The binder covers a surface of bacterial small ribosomal subunit protein uS9 where loops meet helices, mixing hydrophobic side chains with exposed backbone and charged residues.

Target sequence: MDQNWATGKRKTAVAQVQFFPKGKGNISINKKTVKEYFPVFDLFQIVLSPLKLLNQEKVFDFRIKVHGGGMKSQAEAARLGIARALVVFNPEWRKELKSAGFLRRDARKKERKKPGLKRARRAPQWAKR

The starting design is a helical minibinder of 88 residues: LRNFLLIMKSLIEKAKSKEELKYPNEILNNAHEHTMKVLARREAELAEMLRSGKYSREEVEDKRREIERIKRYIRKVEELMEMVRRKQ

Modelled complex:
């Protein structure tokens, strides 16, 4: 069977990831390309990071449906789902993906440095979108 | 559990053209390059563990077993890469 499904979750975001091992590097998110759905460089890099880590960009296809949360949470949920699918396909990749932090569902809250008041003290609640 | 290696082998055996070999060839070469870097890192870690003397016998043996597992995987990937070469 070529059915490789995985789910990634981050906060309220959920990514349902379908993995196609025989592909050409086509990744769709909600029927759009990664760049179309996540046009911000940092966000689409989050989605691609498991593939870049394993040196396997452009060889696998993924069909991803995301919902809930914000854009960053959706990108992180997709990253987790992709990483999980890759581990099922090749278990030898688990250790490297785990070490990079791509297999954590919801990392323990690290003690956050108290919000700096530089740019983010009383930062305007209407911060520009 | 070994779906990756079995799938690659099947794709290579069933390939009827150079085009059909391109997919397994690319994946195998990329995995080999990545895993060789992982092996080098793990061997450097073992060497430092031995030099420092700060690690238990169990910790050293666990690292050694990890390195052997990685080497075995690399050999299997290399066998598949050779199969691709022979059909090209």
């Amino acid at each position: 069977m070529d059915q490789n499904w995985a789910t990634g979750k981050r906060k309220t975001a959920v990514a349902q990831v379908q993995f196609f091992p025989k592909g050409k590097g086509n990744i769709s998110i909600n029927k759009k390309t990664v760049k179309e759905y996540f046009p911000v460089f940092d966000l689409f890099q989050i989605v691609l990071s498991p593939l870049k880590l394993l040196n396997q960009e452009k060889v696998f296809d993924f069909r991803i449906k995301v919902h809930g949360g914000g854009m960053k949470s959706q990108a992180e949920a997709a990253r987790l789902g992709i990483a999980r699918a890759l581990v099922v396909f090749n278990p030898e990749w688990r250790k490297e993906l785990k070490s990079a932090g791509f297999l954590r569902r919801d990392a323990r809250k690290k003690e956050r440095k108290k919000p700096g008041l530089k740019r983010a003290r009383r930062a305007p609640q209407w911060a520009k979108r | 559990l070994r779906n990756f290696l079995l799938i690659m082998k099947s794709l290579i055996e069933k390939a009827k053209s150079k085009e059909e070999l391109k997919y397994p060839n690319e994946i195998l070469n990329n995995a080999h390059e990545h895993t060789m870097k992982v092996l080098a890192r793990r061997e450097a870690e073992l060497a430092e563990m031995l030099r420092s003397g700060k690690y238990s016998r169990e910790e050293v043996e666990d690292k050694r077993r990890e390195i052997e597992r990685i080497k075995r995987y690399i050999r299997k990937v290399e066998e598949l890469m050779e199969m691709v070469r022979r059909k090209q």

All structures, and the direction of every change in binding, are computed and have not been checked by measurement. Each trial alters the best binder so far, called the baseline, and is compared with it.

What happens when the binder's second helix takes the swap tyrosine 23 to phenylalanine? The variant is inferior by the score. Tyr23 rests against target Pro21 and Lys22 and hydrogen-bonds to their backbone, whereas the variant cannot be placed with confidence. Phenylalanine keeps the ring but lacks the hydroxyl, which suggests that this polar tip matters.

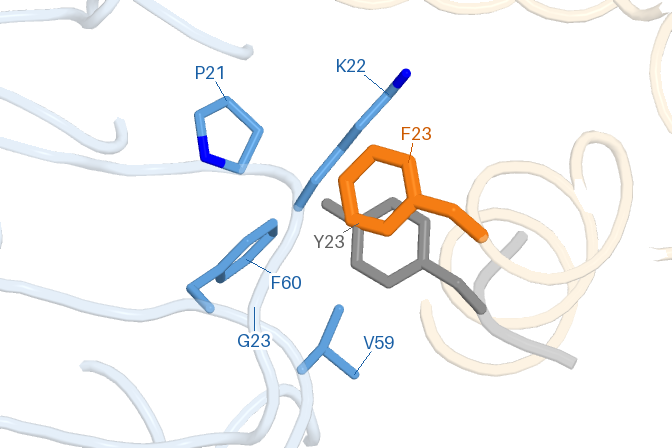
Tyrosine 23 to phenylalanine, with the old side chain gray, the new one orange, and target residues including Pro21 and Lys22 blue. In every panel, a dashed line is a polar contact in that particular model; some don't hold up in repeat predictions, and the text doesn't count them.

How does isoleucine 7 to tyrosine, in the first helix, fare? It is superior by the score and becomes the baseline. Ile7 touches only target Phe89, while Tyr7 keeps that contact and also reaches target Pro21. The longer aromatic side chain probably helps by spanning the two.

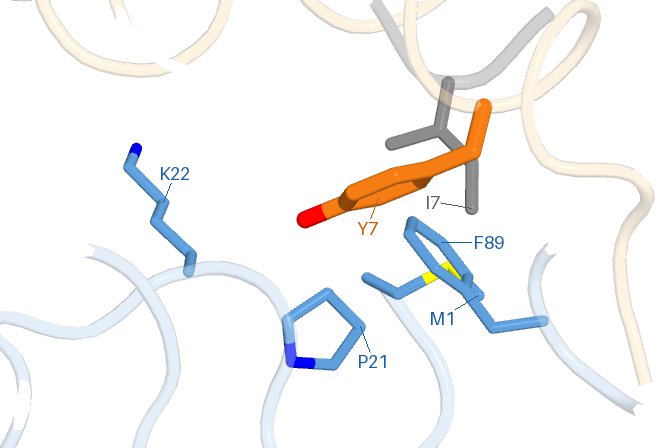
Isoleucine 7 to tyrosine, near target Pro21, Lys22 and Phe89.

What follows from tyrosine 73 to leucine in the third helix? By the score, the result is far inferior. Tyr73 hydrogen-bonds to target Asn90 and lies against target Glu92, but no reliable arrangement emerges with leucine. Its side chain offers neither a hydrogen bond nor a flat ring, and either loss could contribute.

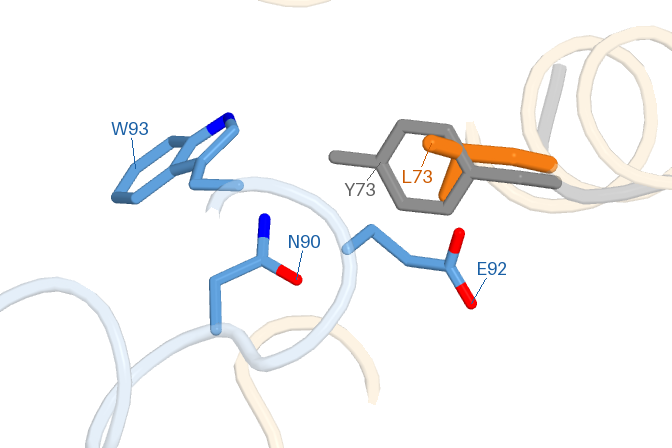
Tyrosine 73 to leucine, overlaid on the earlier pose beside target Asn90, Glu92 and Trp93.

Where does tyrosine 23 to aspartate rank? It is far inferior by the score. In this baseline, binder Tyr23 leans on target Lys22 and bonds to the backbone of target Gly23. The variant's placement is uncertain. Although aspartate might attract a lysine, it is short and normally cannot donate a side-chain hydrogen bond, so it seems a poor substitute.

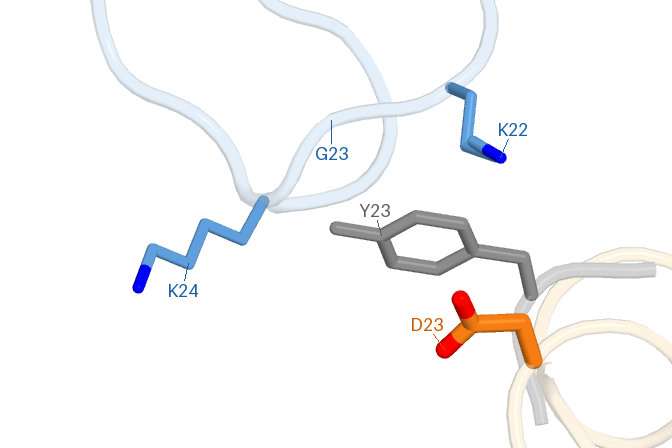
Tyrosine 23 to aspartate, near target Lys22, Gly23 and Lys24.

What comes of pairing phenylalanine 4 to asparagine, in the first helix, with arginine 69 to lysine, in the third? The pair is far inferior by the score. Binder Phe4 sits against target Phe89 and Asn90, bonding backbone to backbone with the former, while binder Arg69 only grazes target Glu92. The variant has no dependable pose. Losing the ring is the likelier cause, but the swaps are not separated.

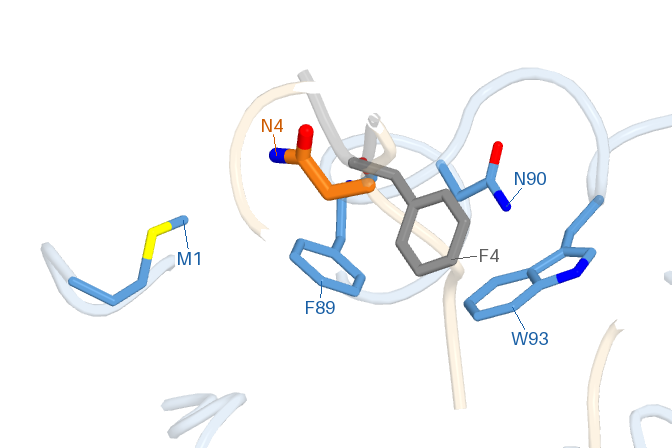
Phenylalanine 4 to asparagine, overlaid on the earlier pose beside target Phe89, Asn90 and Trp93.

What does arginine 2 to asparagine do in the binder's opening loop? This design is far superior by the score and becomes the baseline. Arg2 merely brushes target Val88 and Phe89, whereas Asn2 hydrogen-bonds to target Asn90. Binder Asn3 also gains contact with target Phe89, and binder Phe4 with target Trp93. A smaller, uncharged residue may let this whole end settle closer.

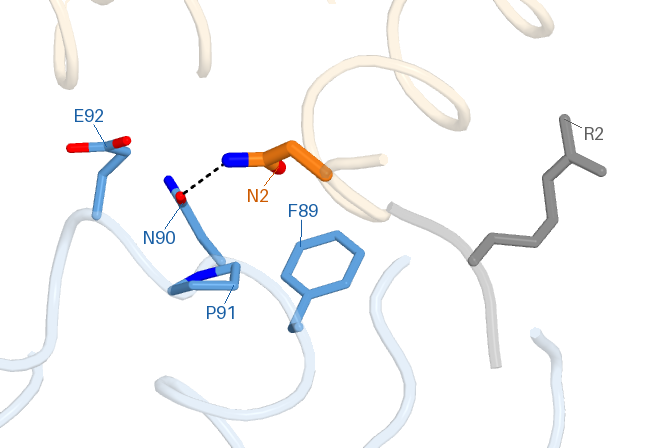
Arginine 2 to asparagine, with the old binder overlaid on the new pose near target Phe89, Asn90 and Pro91.

On this baseline, how does tyrosine 73 to leucine compare? It is again far inferior by the score. Tyr73 still meets target Asn90 and Glu92, and the leucine variant again lacks a trustworthy placement. The bond from binder Asn2 to the same target asparagine apparently cannot compensate.

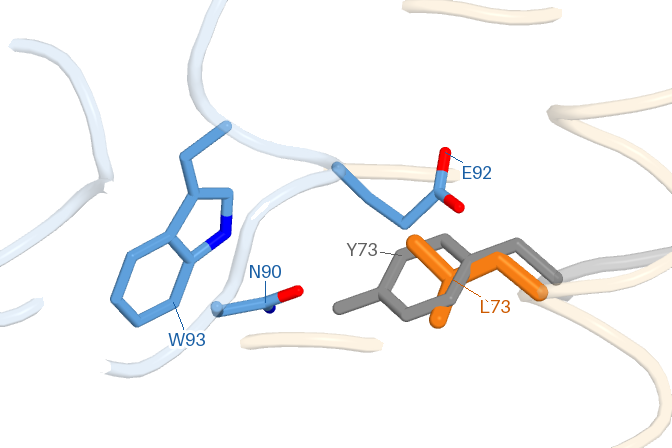
Tyrosine 73 to leucine, near target Asn90, Glu92 and Trp93.

What about tyrosine 73 to glycine? This too is far inferior by the score. Glycine removes the side chain that reaches target Asn90 and Glu92, and the complex cannot be modelled confidently. Its flexibility may also unsettle the third helix.

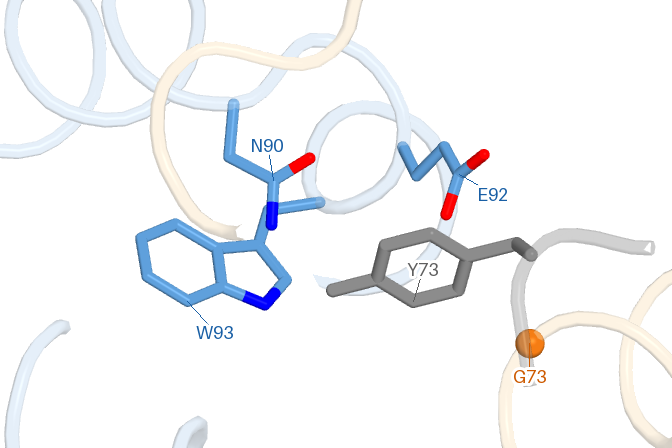
Tyrosine 73 to glycine, near target Asn90, Glu92 and Trp93.

How does the design respond to arginine 41 to lysine in the second helix? It stays about level by the score, and the baseline is retained. Arg41 forms a salt bridge with target Glu96, while Lys41 finds no lasting partner. That bridge appears dispensable, perhaps because binder Arg42 can pair with the same glutamate.

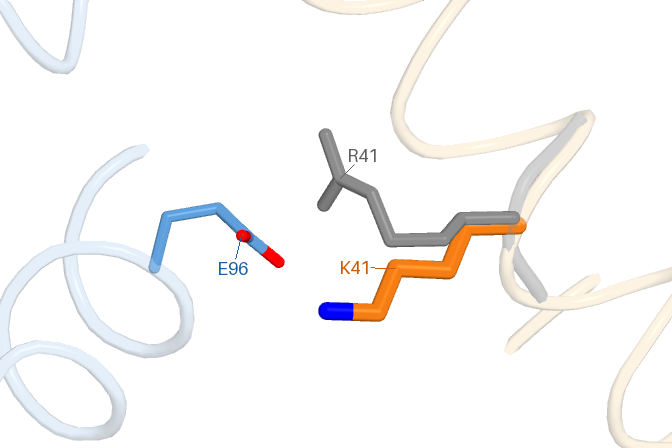
Arginine 41 to lysine, near target Glu96.

What is the effect of tyrosine 73 to histidine? By the score, the variant is far inferior. His73 still lies against target Glu92 but loses the hydrogen bond to target Asn90, and binder Glu66 gains packing against target Lys95. Taken with leucine and glycine, this suggests that the site needs tyrosine's combination of a ring and a far-reaching hydroxyl.

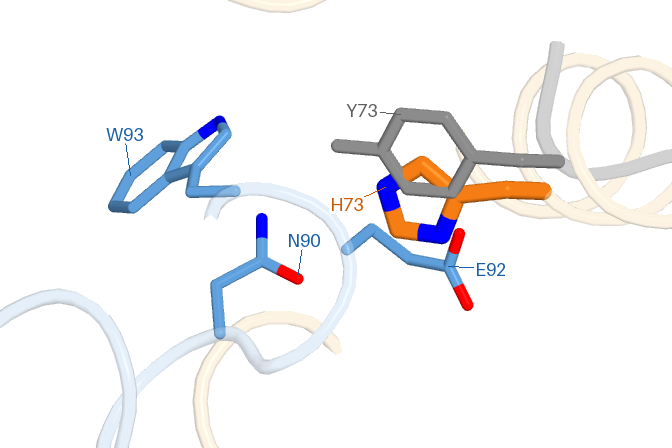
Tyrosine 73 to histidine, near target Asn90, Glu92 and Trp93.

Where does glutamate 26 to aspartate, in the second helix, leave the design? It is comparable by the score and is not adopted. Glu26 touches target Val59, whereas the shorter Asp26 keeps the charge but makes no persistent contact. That touch seems to contribute little.

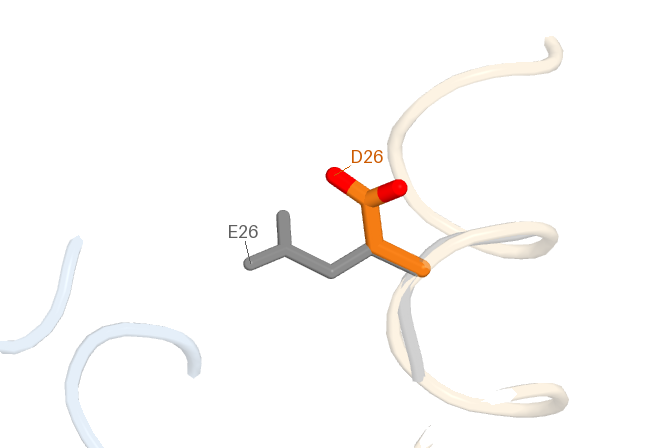
Glutamate 26 to aspartate, with the old binder overlaid on the new pose and no target residue close enough to draw.

Next door, what does isoleucine 27 to tyrosine bring? The result is far inferior by the score. Ile27 nestles against target Val59 and Phe60, and its backbone hydrogen-bonds to target Gln56. No convincing pose emerges with tyrosine, whose ring may be too bulky here.

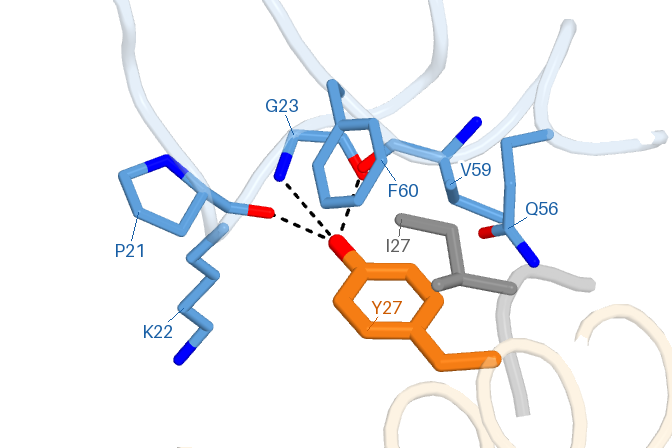
Isoleucine 27 to tyrosine, near target Gln56, Val59 and Phe60.

How does asparagine 3 to isoleucine fare at the start of the first helix? It roughly ties by the score, so Asn3 stays. Both residues rest on target Phe89 despite their different polarity, suggesting a tolerant position.

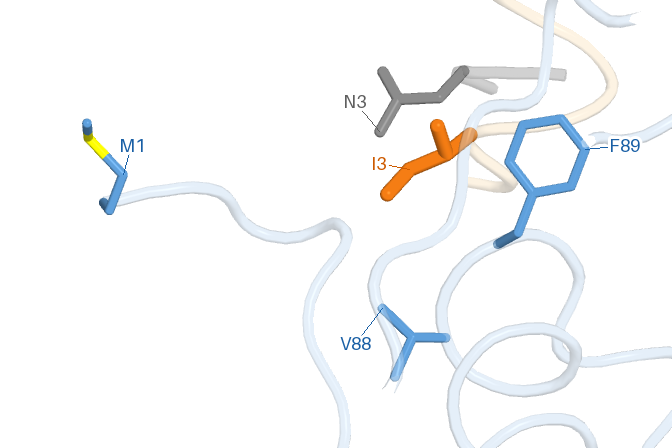
Asparagine 3 to isoleucine, near target Val88 and Phe89.

What happens when leucine 11 to glutamate, in the first helix, accompanies isoleucine 27 to alanine? The combination is superior by the score, and both swaps enter the baseline. Leu11 has no stable contact at this stage, whereas Glu11 lies against target Lys22 and forms a salt bridge with it. Ala27 keeps the backbone bond to target Gln56 and contact with target Val59 but gives up target Phe60. Binder Tyr23 loses bonds to the backbone of target Gly23 and Val59. The new charge pair is a plausible benefit, though neither swap can be credited alone.

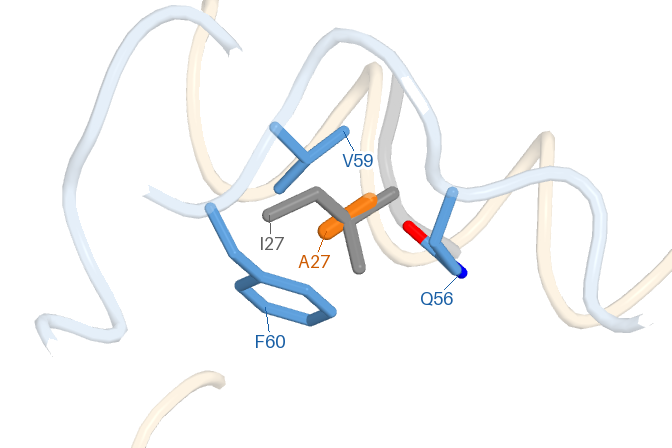
Isoleucine 27 to alanine, near target Gln56, Val59 and Phe60.

From there, how does alanine 27 to tyrosine compare? It is far inferior by the score. Tyr27 touches target Val59 and Phe60 and bonds to the backbone of target Pro21 and Val59, but lacks alanine's backbone bond to target Gln56. Binder Tyr23 loses its hold on target Pro21, and binder Phe4 leaves target Trp93. The large ring seems to make its contacts at the expense of existing ones.

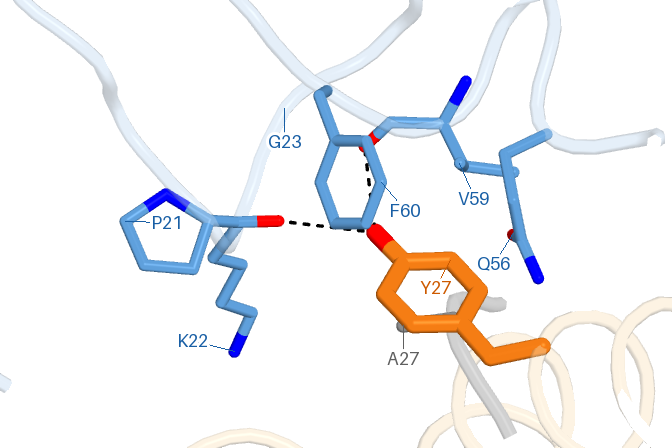
Alanine 27 to tyrosine, near target Pro21, Gln56, Val59 and Phe60.

What results from asparagine 3 to leucine? The design is essentially unchanged by the score, and the baseline stands. Both residues touch target Phe89 and share a backbone-to-backbone hydrogen bond with it. Such a bond requires no particular side chain, which may explain the tolerance.

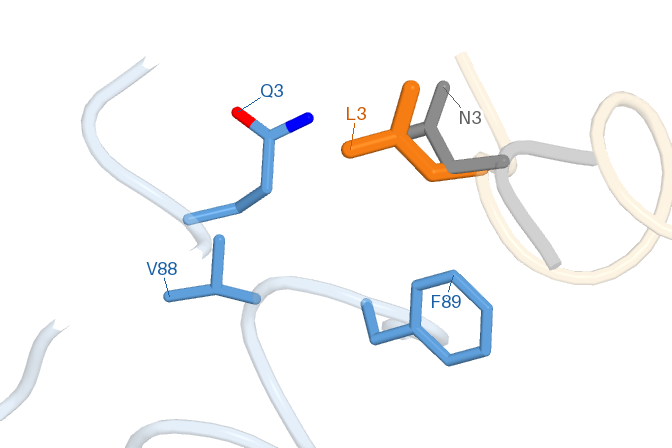
Asparagine 3 to leucine, near target Val88 and Phe89.

Where does phenylalanine 4 to histidine rank? By the score, it is inferior. His4 preserves the backbone bond to target Phe89 and the packing against target Phe89, Asn90 and Trp93, and even adds a hydrogen bond to that asparagine. Elsewhere, binder Glu26 loses touch with target Val59. These contacts do not readily explain the result, though the site may prefer a more hydrophobic ring.

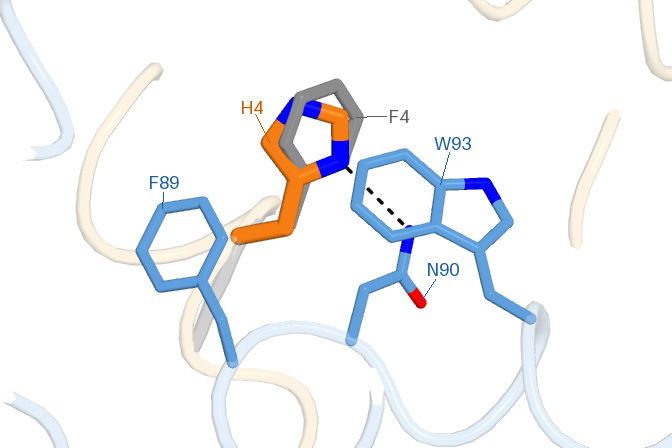
Phenylalanine 4 to histidine, near target Phe89, Asn90 and Trp93.

What do asparagine 2 to threonine and asparagine 3 to tyrosine do together? They are on a par with the baseline by the score and are not carried forward. Thr2 lacks the hydrogen bond to target Asn90 but rests against it and target Pro91, while Tyr3 preserves the contacts with target Phe89. The earlier gain at position 2 may therefore owe more to replacing arginine than to one bond, although the paired swap leaves this uncertain.

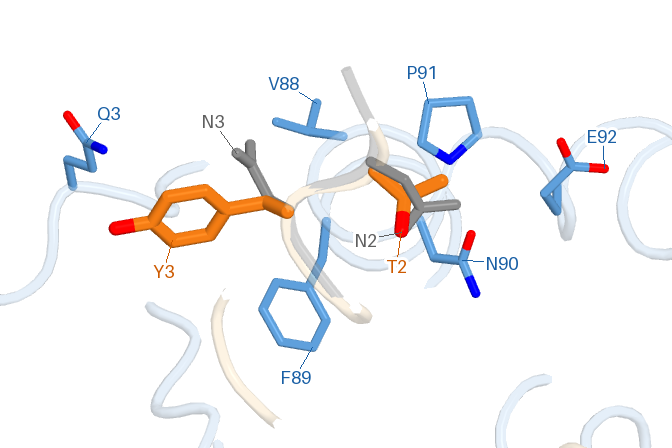
Asparagine 2 to threonine and asparagine 3 to tyrosine, near target Phe89, Asn90 and Pro91.

How does alanine 27 to isoleucine fare alongside arginine 41 to valine? The pair is inferior by the score. Ile27 regains target Phe60, while Val41 loses the salt bridge to target Glu96. Binder Tyr23 gains a bond to the backbone of target Lys22, but binder Tyr7 parts from that lysine and binder Asn3 from target Phe89. Since Lys41 loses the same bridge harmlessly, bulk at position 27 or valine's poor fit in helices may be responsible, and the trial cannot distinguish them.

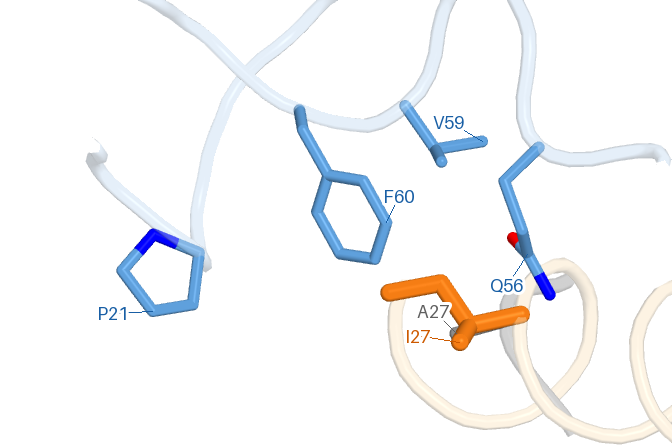
Alanine 27 to isoleucine, near target Gln56, Val59 and Phe60.

The best design overall carries arginine 2 to asparagine, isoleucine 7 to tyrosine, leucine 11 to glutamate and isoleucine 27 to alanine. It is far superior to the start by the score, and its interface is predicted with confidence.

Its sequence: LNNFLLYMKSEIEKAKSKEELKYPNEALNNAHEHTMKVLARREAELAEMLRSGKYSREEVEDKRREIERIKRYIRKVEELMEMVRRKQ

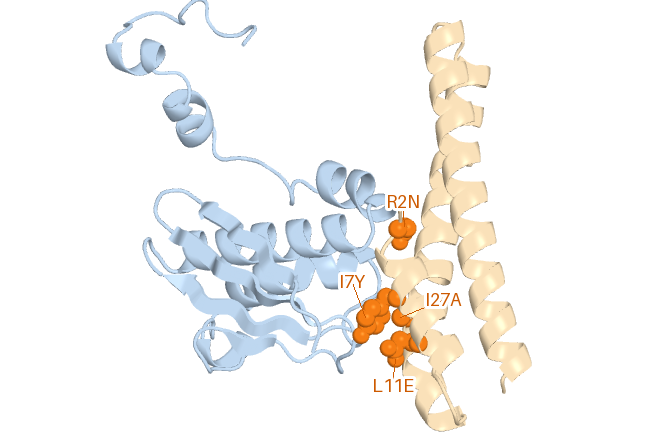
The whole final complex, with the target pale blue, the binder pale orange and the side chains that differ from the start as orange spheres.

Around target Phe89, Asn90 and Glu92, the predictions favor a binder with tyrosine at position 73, a hydrophobic ring at 4 and a small polar residue at 2. At the target's Pro21 and Lys22 loop, they favor tyrosines at binder positions 7 and 23. Glutamate at 11, facing that lysine, is favored jointly with alanine at 27, facing target Val59. Binder position 3 accepts varied side chains, and positions 26 and 41 tolerate the charge-preserving swaps tried. Binder Asn30, Glu33 and His34 hydrogen-bond to the target's Leu53 to Asn55 stretch, but their importance is untested.

The predictions argue against replacing binder Tyr23 or Tyr73, making position 4 polar, keeping arginine at 2 or putting a large ring at 27, even when the new side chain adds hydrogen bonds of its own.